# Interface edits in a nanobody against a Gammaproteobacteria Sn-glycerol-3-phosphate transporter

The target is Sn-glycerol-3-phosphate transporter from Gammaproteobacteria; the sequence shown may be one domain of it.

Target sequence: MKRSPRCYQPWLVLLLAMPFLPGSVSAELFQKGDKVHLQLGGYVHYRSSNDYEGPPLLGNIELNKKSNWLYGLSLFNNSYGDFSQYIYIGKKWELPQIYQPLQVKLTGGLLHGYTGRWKDKLAFNHNGFAPAIIPSIGLKKGRWATDLILLGDSGLLFTIGYDVIE

Starting nanobody, the first baseline: QVQLQESGGGLVQAGGSLRLSCAASGSTSSIDTMGWYRQAPGKEREFVAAITSAGITIYADSVKGRFTISRDNAKNTVYLQMNSLKPEDTAVYYCAVKYPGSISELYWGQGTQVTVSS

This is the structural model for those sequences.
Amino acid sequence: MKRSPRCYQPWLVLLLAMPFLPGSVSAELFQKGDKVHLQLGGYVHYRSSNDYEGPPLLGNIELNKKSNWLYGLSLFNNSYGDFSQYIYIGKKWELPQIYQPLQVKLTGGLLHGYTGRWKDKLAFNHNGFAPAIIPSIGLKKGRWATDLILLGDSGLLFTIGYDVIE
Amino acid sequence: QVQLQESGGGLVQAGGSLRLSCAASGSTSSIDTMGWYRQAPGKEREFVAAITSAGITIYADSVKGRFTISRDNAKNTVYLQMNSLKPEDTAVYYCAVKYPGSISELYWGQGTQVTVSS
């Protein structure tokens, strides 16, 4: 078995490197009450396609401001096997009046990585960049969260996340 | 169901300008991104420009610096100001919109012809 392909996902290296940013950048990004939330997840299509390379796997880092504004970066293999990224801002709403751990998020940003013959699989895609607004619903208890990310009629993304810095 | 009505196409001399408009009606309350594609005879439909509800713009390289997209969220209308037009810009221009959550599905207008003569 080969050692290198799975060790392996270069986007995991990018996620692991973010806590080592210079202290002055960290001080401007982190303020008291902010949280850094890491997520891992996978995407399930509603429909099969001969072009799909299997379920995409996703890693995500998200700065949660105490104001419930979100700043994040997702790194993933898309459904066609290409490395892709989503950089975003967003807002979180906690809904304890419905169910105590319930939260919803709405993010907006740019997806990248649908290039070449796959460029037409995203709306408004140009040079591999496509704009997106992405809603999710989730449950947060303590530092742990699970989220269901809604990708329209294409599928669902399920994540498990943890606040690694409070 | 959203309905899209394009207007502003026509015949113009090279170097001239046109302004396209697209008004959305019906299911307009959550439109994410509005934009334009174009299709020249015998060619595939190609991306031109898009603008999000937050005002972020994306342009095809072939039109950057010459075309300006804008939108009026209150009227659910997108505009494409096309300056310094070239014969290569001749195409049917289609308005397109998408909703939040959708990453691939577009709703299309009927198209408006733009013809740039040399």
């Amino acid at each position: 078995m080969k050692r290198s392909p799975r060790c392996y996902q270069p986007w995991l290296v990018l996620l692991l490197a973010m806590p080592f940013l210079p202290g002055s950048v960290s001080a401007e990004l982190f303020q008291k009450g902010d949280k850094v939330h890491l997520q891992l997840g996978g995407y399930v299509h509603y429909r099969s396609s001969n072009d799909y390379e299997g379920p995409p796997l996703l890693g995500n880092i998200e700065l949660n401001k105490k104001s419930n504004w979100l700043y994040g970066l997702s790194l993933f293999n898309n459904s066609y096997g290409d490395f892709s990224q989503y950089i975003y801002i967003g807002k979180k709403w906690e809904l304890p009046q419905i169910y105590q751990p319930l939260q919803v998020k709405l993010t907006g940003g740019l997806l990248h990585g649908y290039t070449g013959r796959w460029k037409d699989k995203l709306a408004f895609n140009h040079n591999g960049f496509a704009p997106a607004i992405i809603p999710s619903i989730g449950l947060k208890k303590g530092r742990w969260a699970t989220d269901l990310i809604l990708l329209g009629d294409s599928g669902l993304l399920f994540t498990i996340g943890y606040d690694v810095i409070e | 169901q959203v309905q899209l009505q394009e207007s502003g196409g026509g015949l113009v001399q090279a170097g001239g300008s046109l302004r396209l408009s697209c008004a959305a009606s019906g299911s307009t309350s959550s439109i994410d991104t509005m934009g334009w594609y174009r299709q020249a005879p015998g060619k595939e439909r190609e991306f031109v420009a898009a603008i999000t509800s937050a005002g972020i713009t994306i342009y095809a390289d072939s039109v950057k610096g010459r075309f300006t997209i804008s939108r009026d969220n209150a009227k659910n209308t997108v505009y494409l100001q096309m300056n310094s037009l070239k014969p290569e810009d001749t195409a049917v221009y289609y308005c397109a919109v998408k909703y939040p959550g959708s990453i691939s599905e577009l709703y299309w207008g009927q198209g408006t012809q733009v013809t740039v003569s040399s």

All structures and all effects of edits described here are computed, inferred from a structure prediction model's confidence in the interface, and none is measured. Residues are numbered sequentially along each chain.

## CDR1 opposite F124 and I133

The first candidate carries three edits, D32->L and T33->E in CDR1 and G101->W in CDR3. In the baseline, the side chain of D32 hydrogen-bonds to the backbone of target I133 and also packs against that residue. T33 rests on target F124, and G101 forms backbone-to-backbone hydrogen bonds with target I133 and G152. The candidate is predicted to bind far more weakly, so the baseline stays. The model does not place the new side chains reliably, so their contacts are unknown. One plausible factor is that leucine cannot replace the hydrogen bond made by D32, but the three edits cannot be separated.

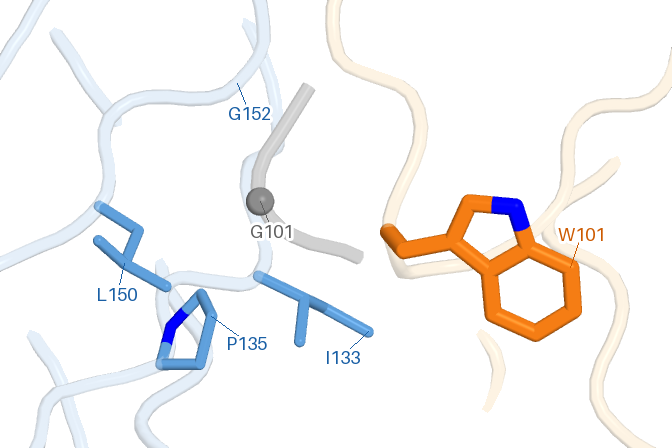
Close-up of G101->W near target I133, P135, L150 and G152, with the old side chain in gray, the new one in orange and the target's residues in blue. Here and below, any dashes link polar atoms that lie close in one sampled model; the text counts only contacts that most of the models share.

The next candidate stays within CDR1 and combines T33->Y, M34->F and G35->L. T33 packs on target F124, while M34 and G35 only graze the same phenylalanine. This candidate is predicted to destabilize the complex strongly, and the baseline is kept. Again the modelled interface is too uncertain to read new contacts from it. All three replacements are larger than the originals, so crowding around F124 is a reasonable guess, with no way to say which edit matters most.

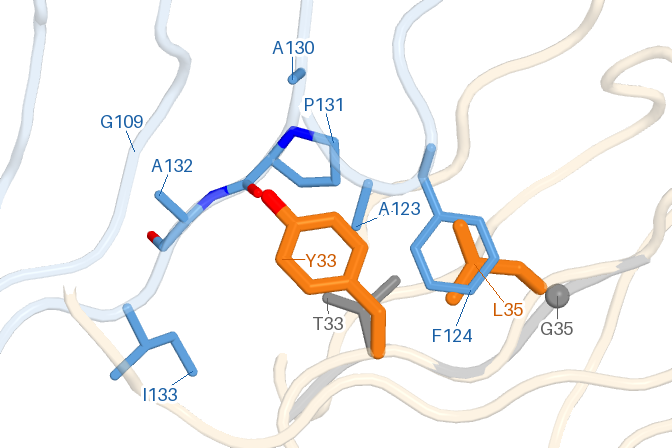
Close-up of T33->Y and G35->L, laid onto the earlier design's pose, with target G109, F124, P131 and I133 among the residues drawn.

A single edit follows at the same place, T33->P. The threonine it replaces lies against target F124. By the score, the proline version is far inferior to the baseline, which remains in place. No dependable contacts are available for P33. Proline restricts the backbone, which may disturb the loop that presents this part of CDR1.

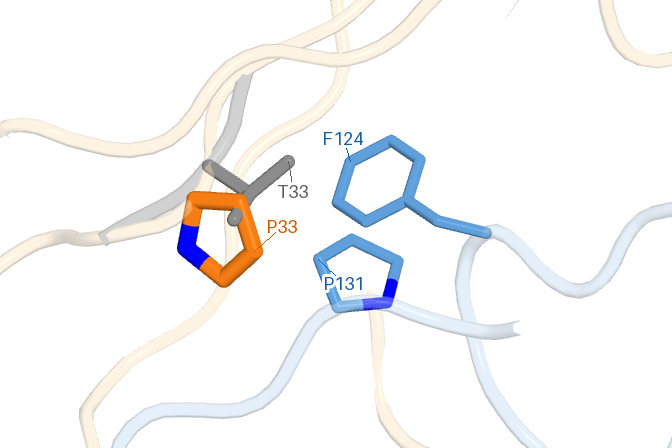
Close-up of T33->P beside target F124 and P131.

## Between CDR3 and CDR1, around F124 and I133

Attention moves to the end of CDR3 with L106->Y. In the baseline, L106 packs against both A123 and F124 of the target. The tyrosine is predicted to weaken binding, and the baseline does not change. Y106 still packs on A123 but no longer on F124. The larger, more polar side chain probably suits this hydrophobic contact less well than leucine does.

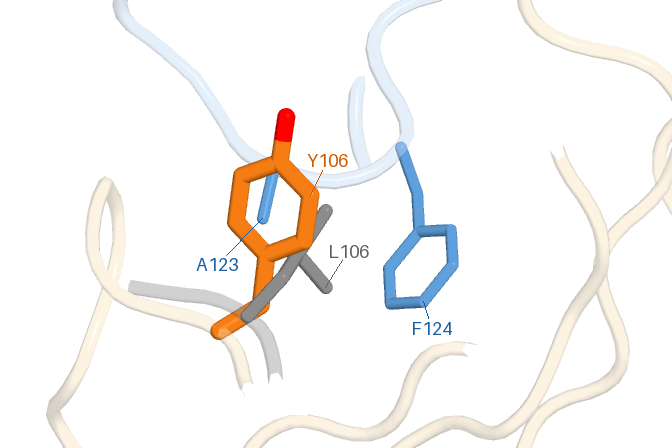
Close-up of L106->Y against target A123 and F124.

Position 33 is edited again, alone, this time as T33->I. The starting contact is the same, threonine against target F124. The complex is predicted to be much less stable with isoleucine, and the baseline holds. The model gives no trustworthy placement for I33, so contacts do not explain the result. Isoleucine is bulkier than threonine and lacks its hydroxyl group; either difference could matter.

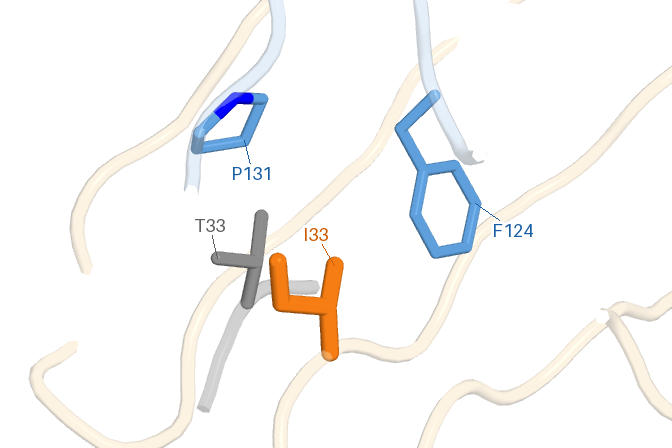
Close-up of T33->I beside target F124 and P131.

In CDR3, P100->Q replaces a residue that packs on target I133. This candidate is predicted to bind worse than the baseline, which is retained. Where Q100 settles is unclear in the model. A likely reason is that a polar glutamine offers less to a hydrophobic isoleucine than proline does.

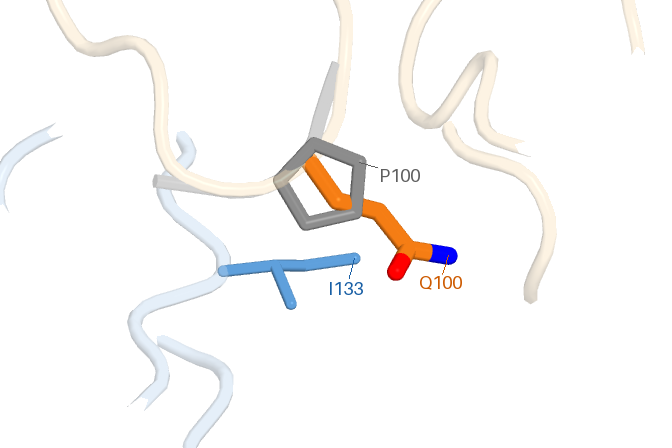
Close-up of P100->Q facing target I133.

Three loops change at once in the next candidate: G35->L in CDR1, T52->R in CDR2 and G101->E in CDR3. G35 makes only slight contact with target F124, T52 packs on target P131, and G101 shares backbone hydrogen bonds with target I133 and G152. The combination is predicted to weaken binding severely, leaving the baseline as it was. No new contacts can be assigned with confidence. Each edit puts a much larger side chain where a small one sat, so steric conflict is plausible, but the share of each edit is unknown.

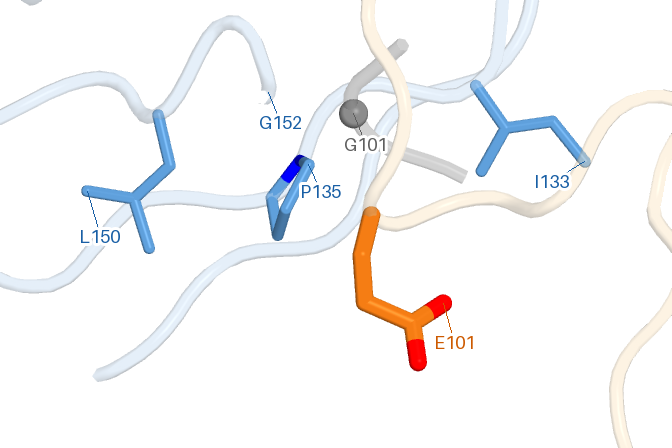
Close-up of G101->E, laid onto the earlier design's pose, near target I133, P135, L150 and G152.

## The CDR3 tip beside G152 and D153

The edit E105->W removes an acidic residue that sits close to target D153, which carries the same negative charge. It is predicted to be strongly destabilizing, and the baseline stands. The position of W105 is not resolved reliably. Removing the like-charge pair is evidently not enough here; the bulk of tryptophan may be hard to accommodate.

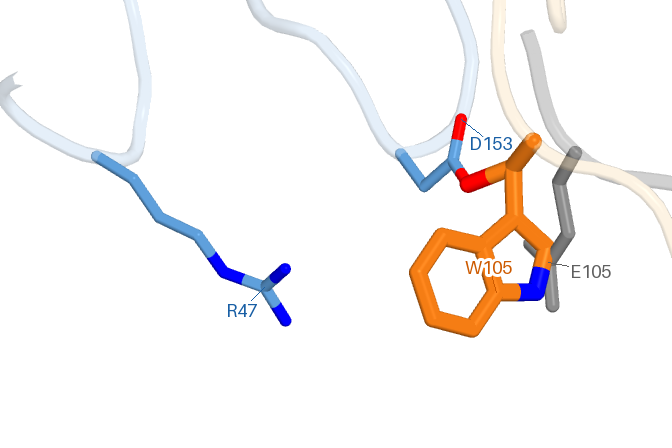
Close-up of E105->W near target R47 and D153.

Next comes S102->N, a single edit at a serine that makes only marginal contact with target G152. This candidate is predicted to bind better, and it becomes the new baseline. The side chain of N102 hydrogen-bonds to the backbone of target D153, and the neighboring S104 gains a hydrogen bond to target S154. Asparagine is longer than serine and still polar, which probably lets it reach this partner.

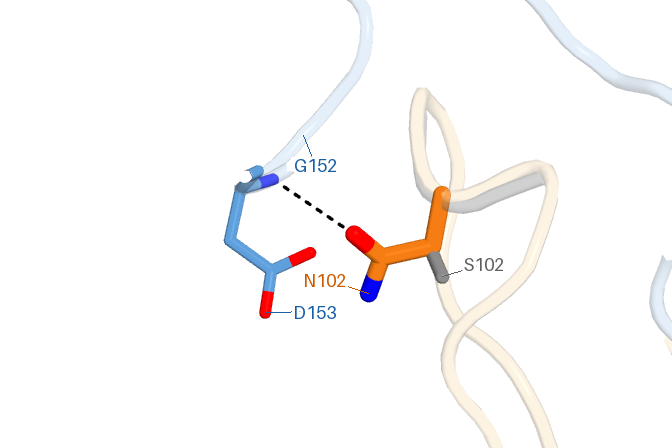
Close-up of S102->N beside target G152 and D153.

Built on that baseline, the following candidate pairs P100->I with S104->Y. P100 packs on target I133, and S104 holds its hydrogen bond to target S154. Together the edits are predicted to strengthen binding, and both carry forward in the new baseline. I100 packs on I133 and also on P135. Y104 gives up S154 but hydrogen-bonds to target S79 and Y114 and packs on S79, Y80, Y114 and L122. G101 loses its backbone hydrogen bond with G152 while keeping the one with I133. The broader contact surface of the two new side chains likely outweighs these losses, though the benefit cannot be divided between them.

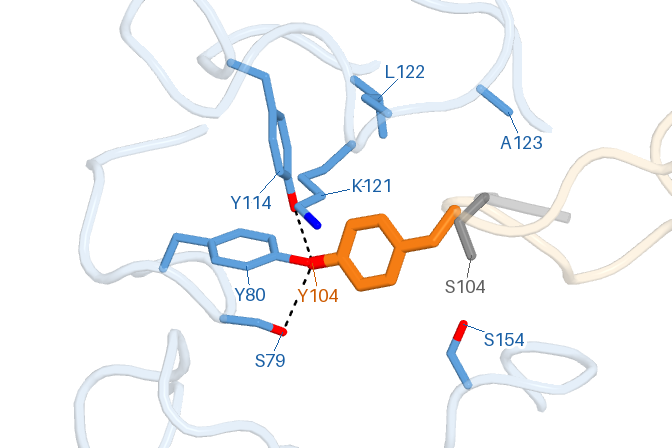
Close-up of S104->Y among target S79, Y80, Y114, L122 and S154.

## CDR2 and CDR3 together

One candidate changes Y59->I in CDR2 with K98->V and Y104->L in CDR3. Y59 contributes a hydrogen bond from its backbone to target H126. K98 packs on target A123 and F124, and its side chain hydrogen-bonds to the backbone of P131. Y104 has the hydrogen bonds and packing just described. The triple edit is predicted to bind far worse, and the baseline is unchanged. Its contacts cannot be read with confidence. Valine and leucine cannot form the side-chain hydrogen bonds of K98 and Y104, a probable part of the cost, but the edits were not tested separately.

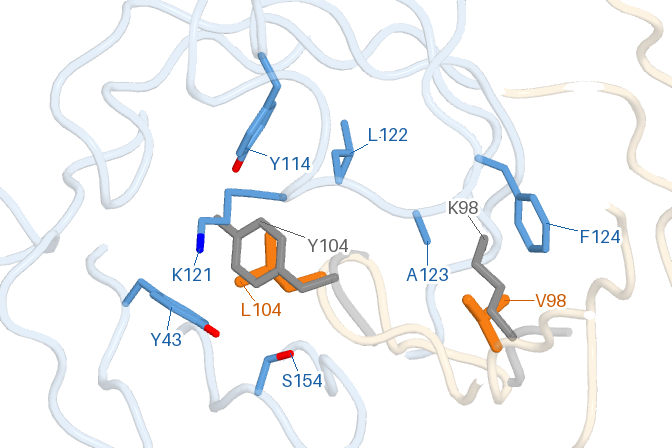
Close-up of Y104->L and K98->V near target Y114, L122, A123 and F124.

Two tryptophans come next, T52->W and I103->W. T52 packs on target P131; I103 packs on L111 and pairs backbone to backbone with A123. By the score this candidate is greatly inferior, so the baseline is kept. Yet W52 packs on G108, G109 and P131, while W103 packs on F76, L111, L122, I134 and L151, hydrogen-bonds to Y114 and keeps the pairing with A123. The contact list therefore does not explain the loss. Strain from fitting two large side chains is one possibility.

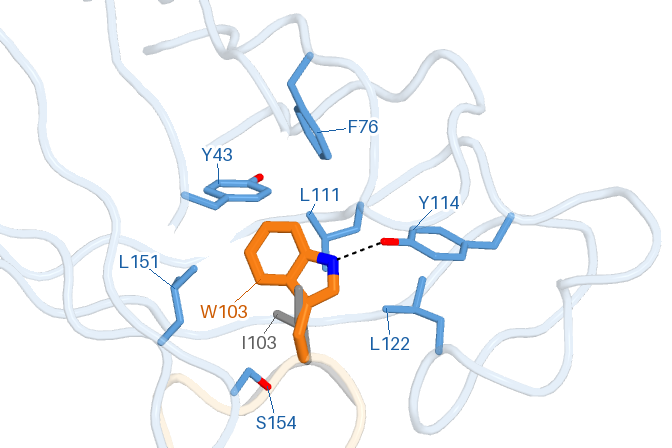
Close-up of I103->W among target F76, L111, Y114, L122 and L151.

A further candidate combines T33->I, I100->A and N102->S. In the baseline, T33 packs on target F124, I100 on I133 and P135, and N102 hydrogen-bonds to the backbone of D153. The trio is predicted to destabilize the complex by a large margin, and the baseline remains. I33 packs on F124 and P131, whereas A100 makes only faint contact with I133, P135 and G152. S102 hydrogen-bonds to D153 and S154, the backbone of I103 gains a hydrogen bond to S154, and E105 packs on D153. Elsewhere, T52 no longer packs on P131, K98 loses its hydrogen bond there, and Y104 loses L122. Alanine is probably too short to replace the packing of I100, though the other edits may contribute.

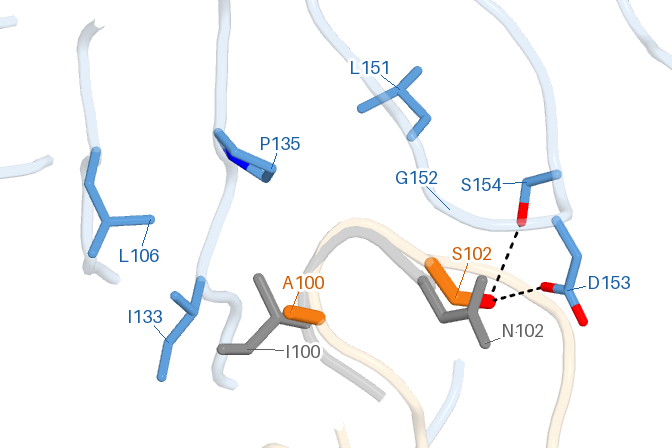
Close-up of N102->S and I100->A near target I133, P135, D153 and S154.

## Charged and polar contacts at I133, H126 and D153

The next candidate joins D32->E, Y59->D and E105->R. The side chain of D32 hydrogen-bonds to the backbone of target I133 and packs on it, the backbone of Y59 hydrogen-bonds to H126, and E105 lies only lightly against A123 and D153. The set is predicted to bind more tightly and becomes the baseline. E32 keeps the hydrogen bond and packs on A132 as well as I133, while D59 retains the backbone hydrogen bond. R105 forms a salt bridge with D153 and packs on it, although it also sits near the like-charged target R47. Opposite charges at position 105 are a likely source of the gain, but no single-edit variant confirms it.

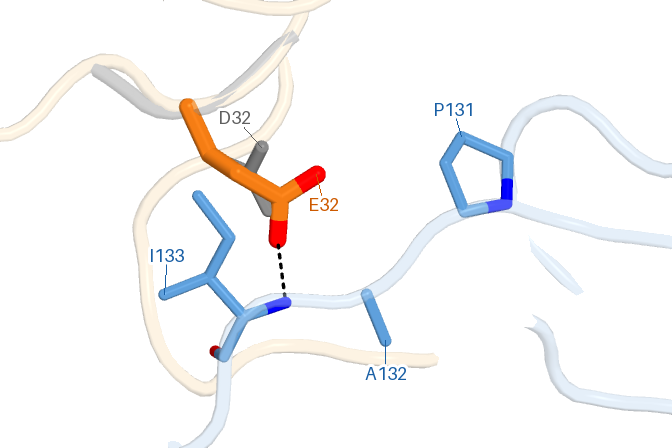
Close-up of D32->E beside target P131, A132 and I133.

Finally, I58->D alters a CDR2 isoleucine that packs on target H126 and P131. This edit is predicted to stabilize the complex, and it is carried forward. D58 hydrogen-bonds to H126 and still packs on it, while the contact with P131 disappears. R105 is also no longer close to R47. An acidic side chain probably suits the polar histidine better than isoleucine does.

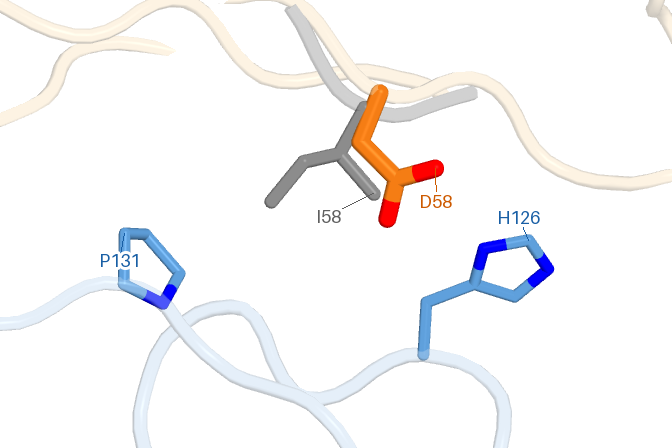
Close-up of I58->D beside target H126 and P131.

This last candidate is the overall best, predicted to bind far better than the starting nanobody. It combines D32->E, I58->D, Y59->D, P100->I, S102->N, S104->Y and E105->R.

Final sequence: QVQLQESGGGLVQAGGSLRLSCAASGSTSSIETMGWYRQAPGKEREFVAAITSAGITDDADSVKGRFTISRDNAKNTVYLQMNSLKPEDTAVYYCAVKYIGNIYRLYWGQGTQVTVSS

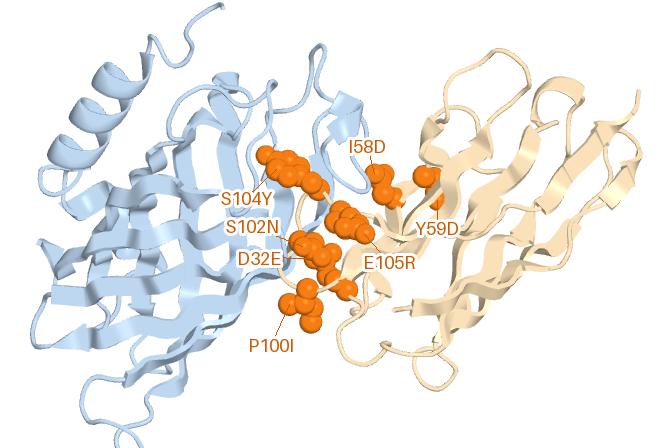
The whole final complex, with the target in pale blue, the binder in pale orange and the side chains that differ from the start as orange spheres.

## What this target wants from a binder

The predictions favor a compact fit around target F124. Threonine is the best residue tried at position 33: proline and isoleucine each cost much alone, and glutamate and tyrosine appear only in losing combinations. Leucine at 106 is favored over tyrosine. Y37, F47, A50 and A96 also pack on F124, but were never varied.

Near I133, the predictions favor an acidic residue at 32 and a hydrophobic one at 100. Glutamine at 100 is unfavorable alone; isoleucine does well alongside Y104. Glycine at 101 looks worth keeping, although its replacements were tested only in groups.

Toward D153, asparagine at 102 has support as a single edit. Arginine at 105 offers matching charge, with its separate effect unproven, while tryptophan there is best avoided. Tyrosine at 104 supplies both hydrogen bonds and packing. At H126, aspartate at 58 is favored on its own evidence.

K98 is worth preserving for its hydrogen bond to P131, and bulky replacements at 35, 52 and 103 are a risk, though all of these were judged only in combinations. More contacts do not guarantee a better prediction, as the paired tryptophans show.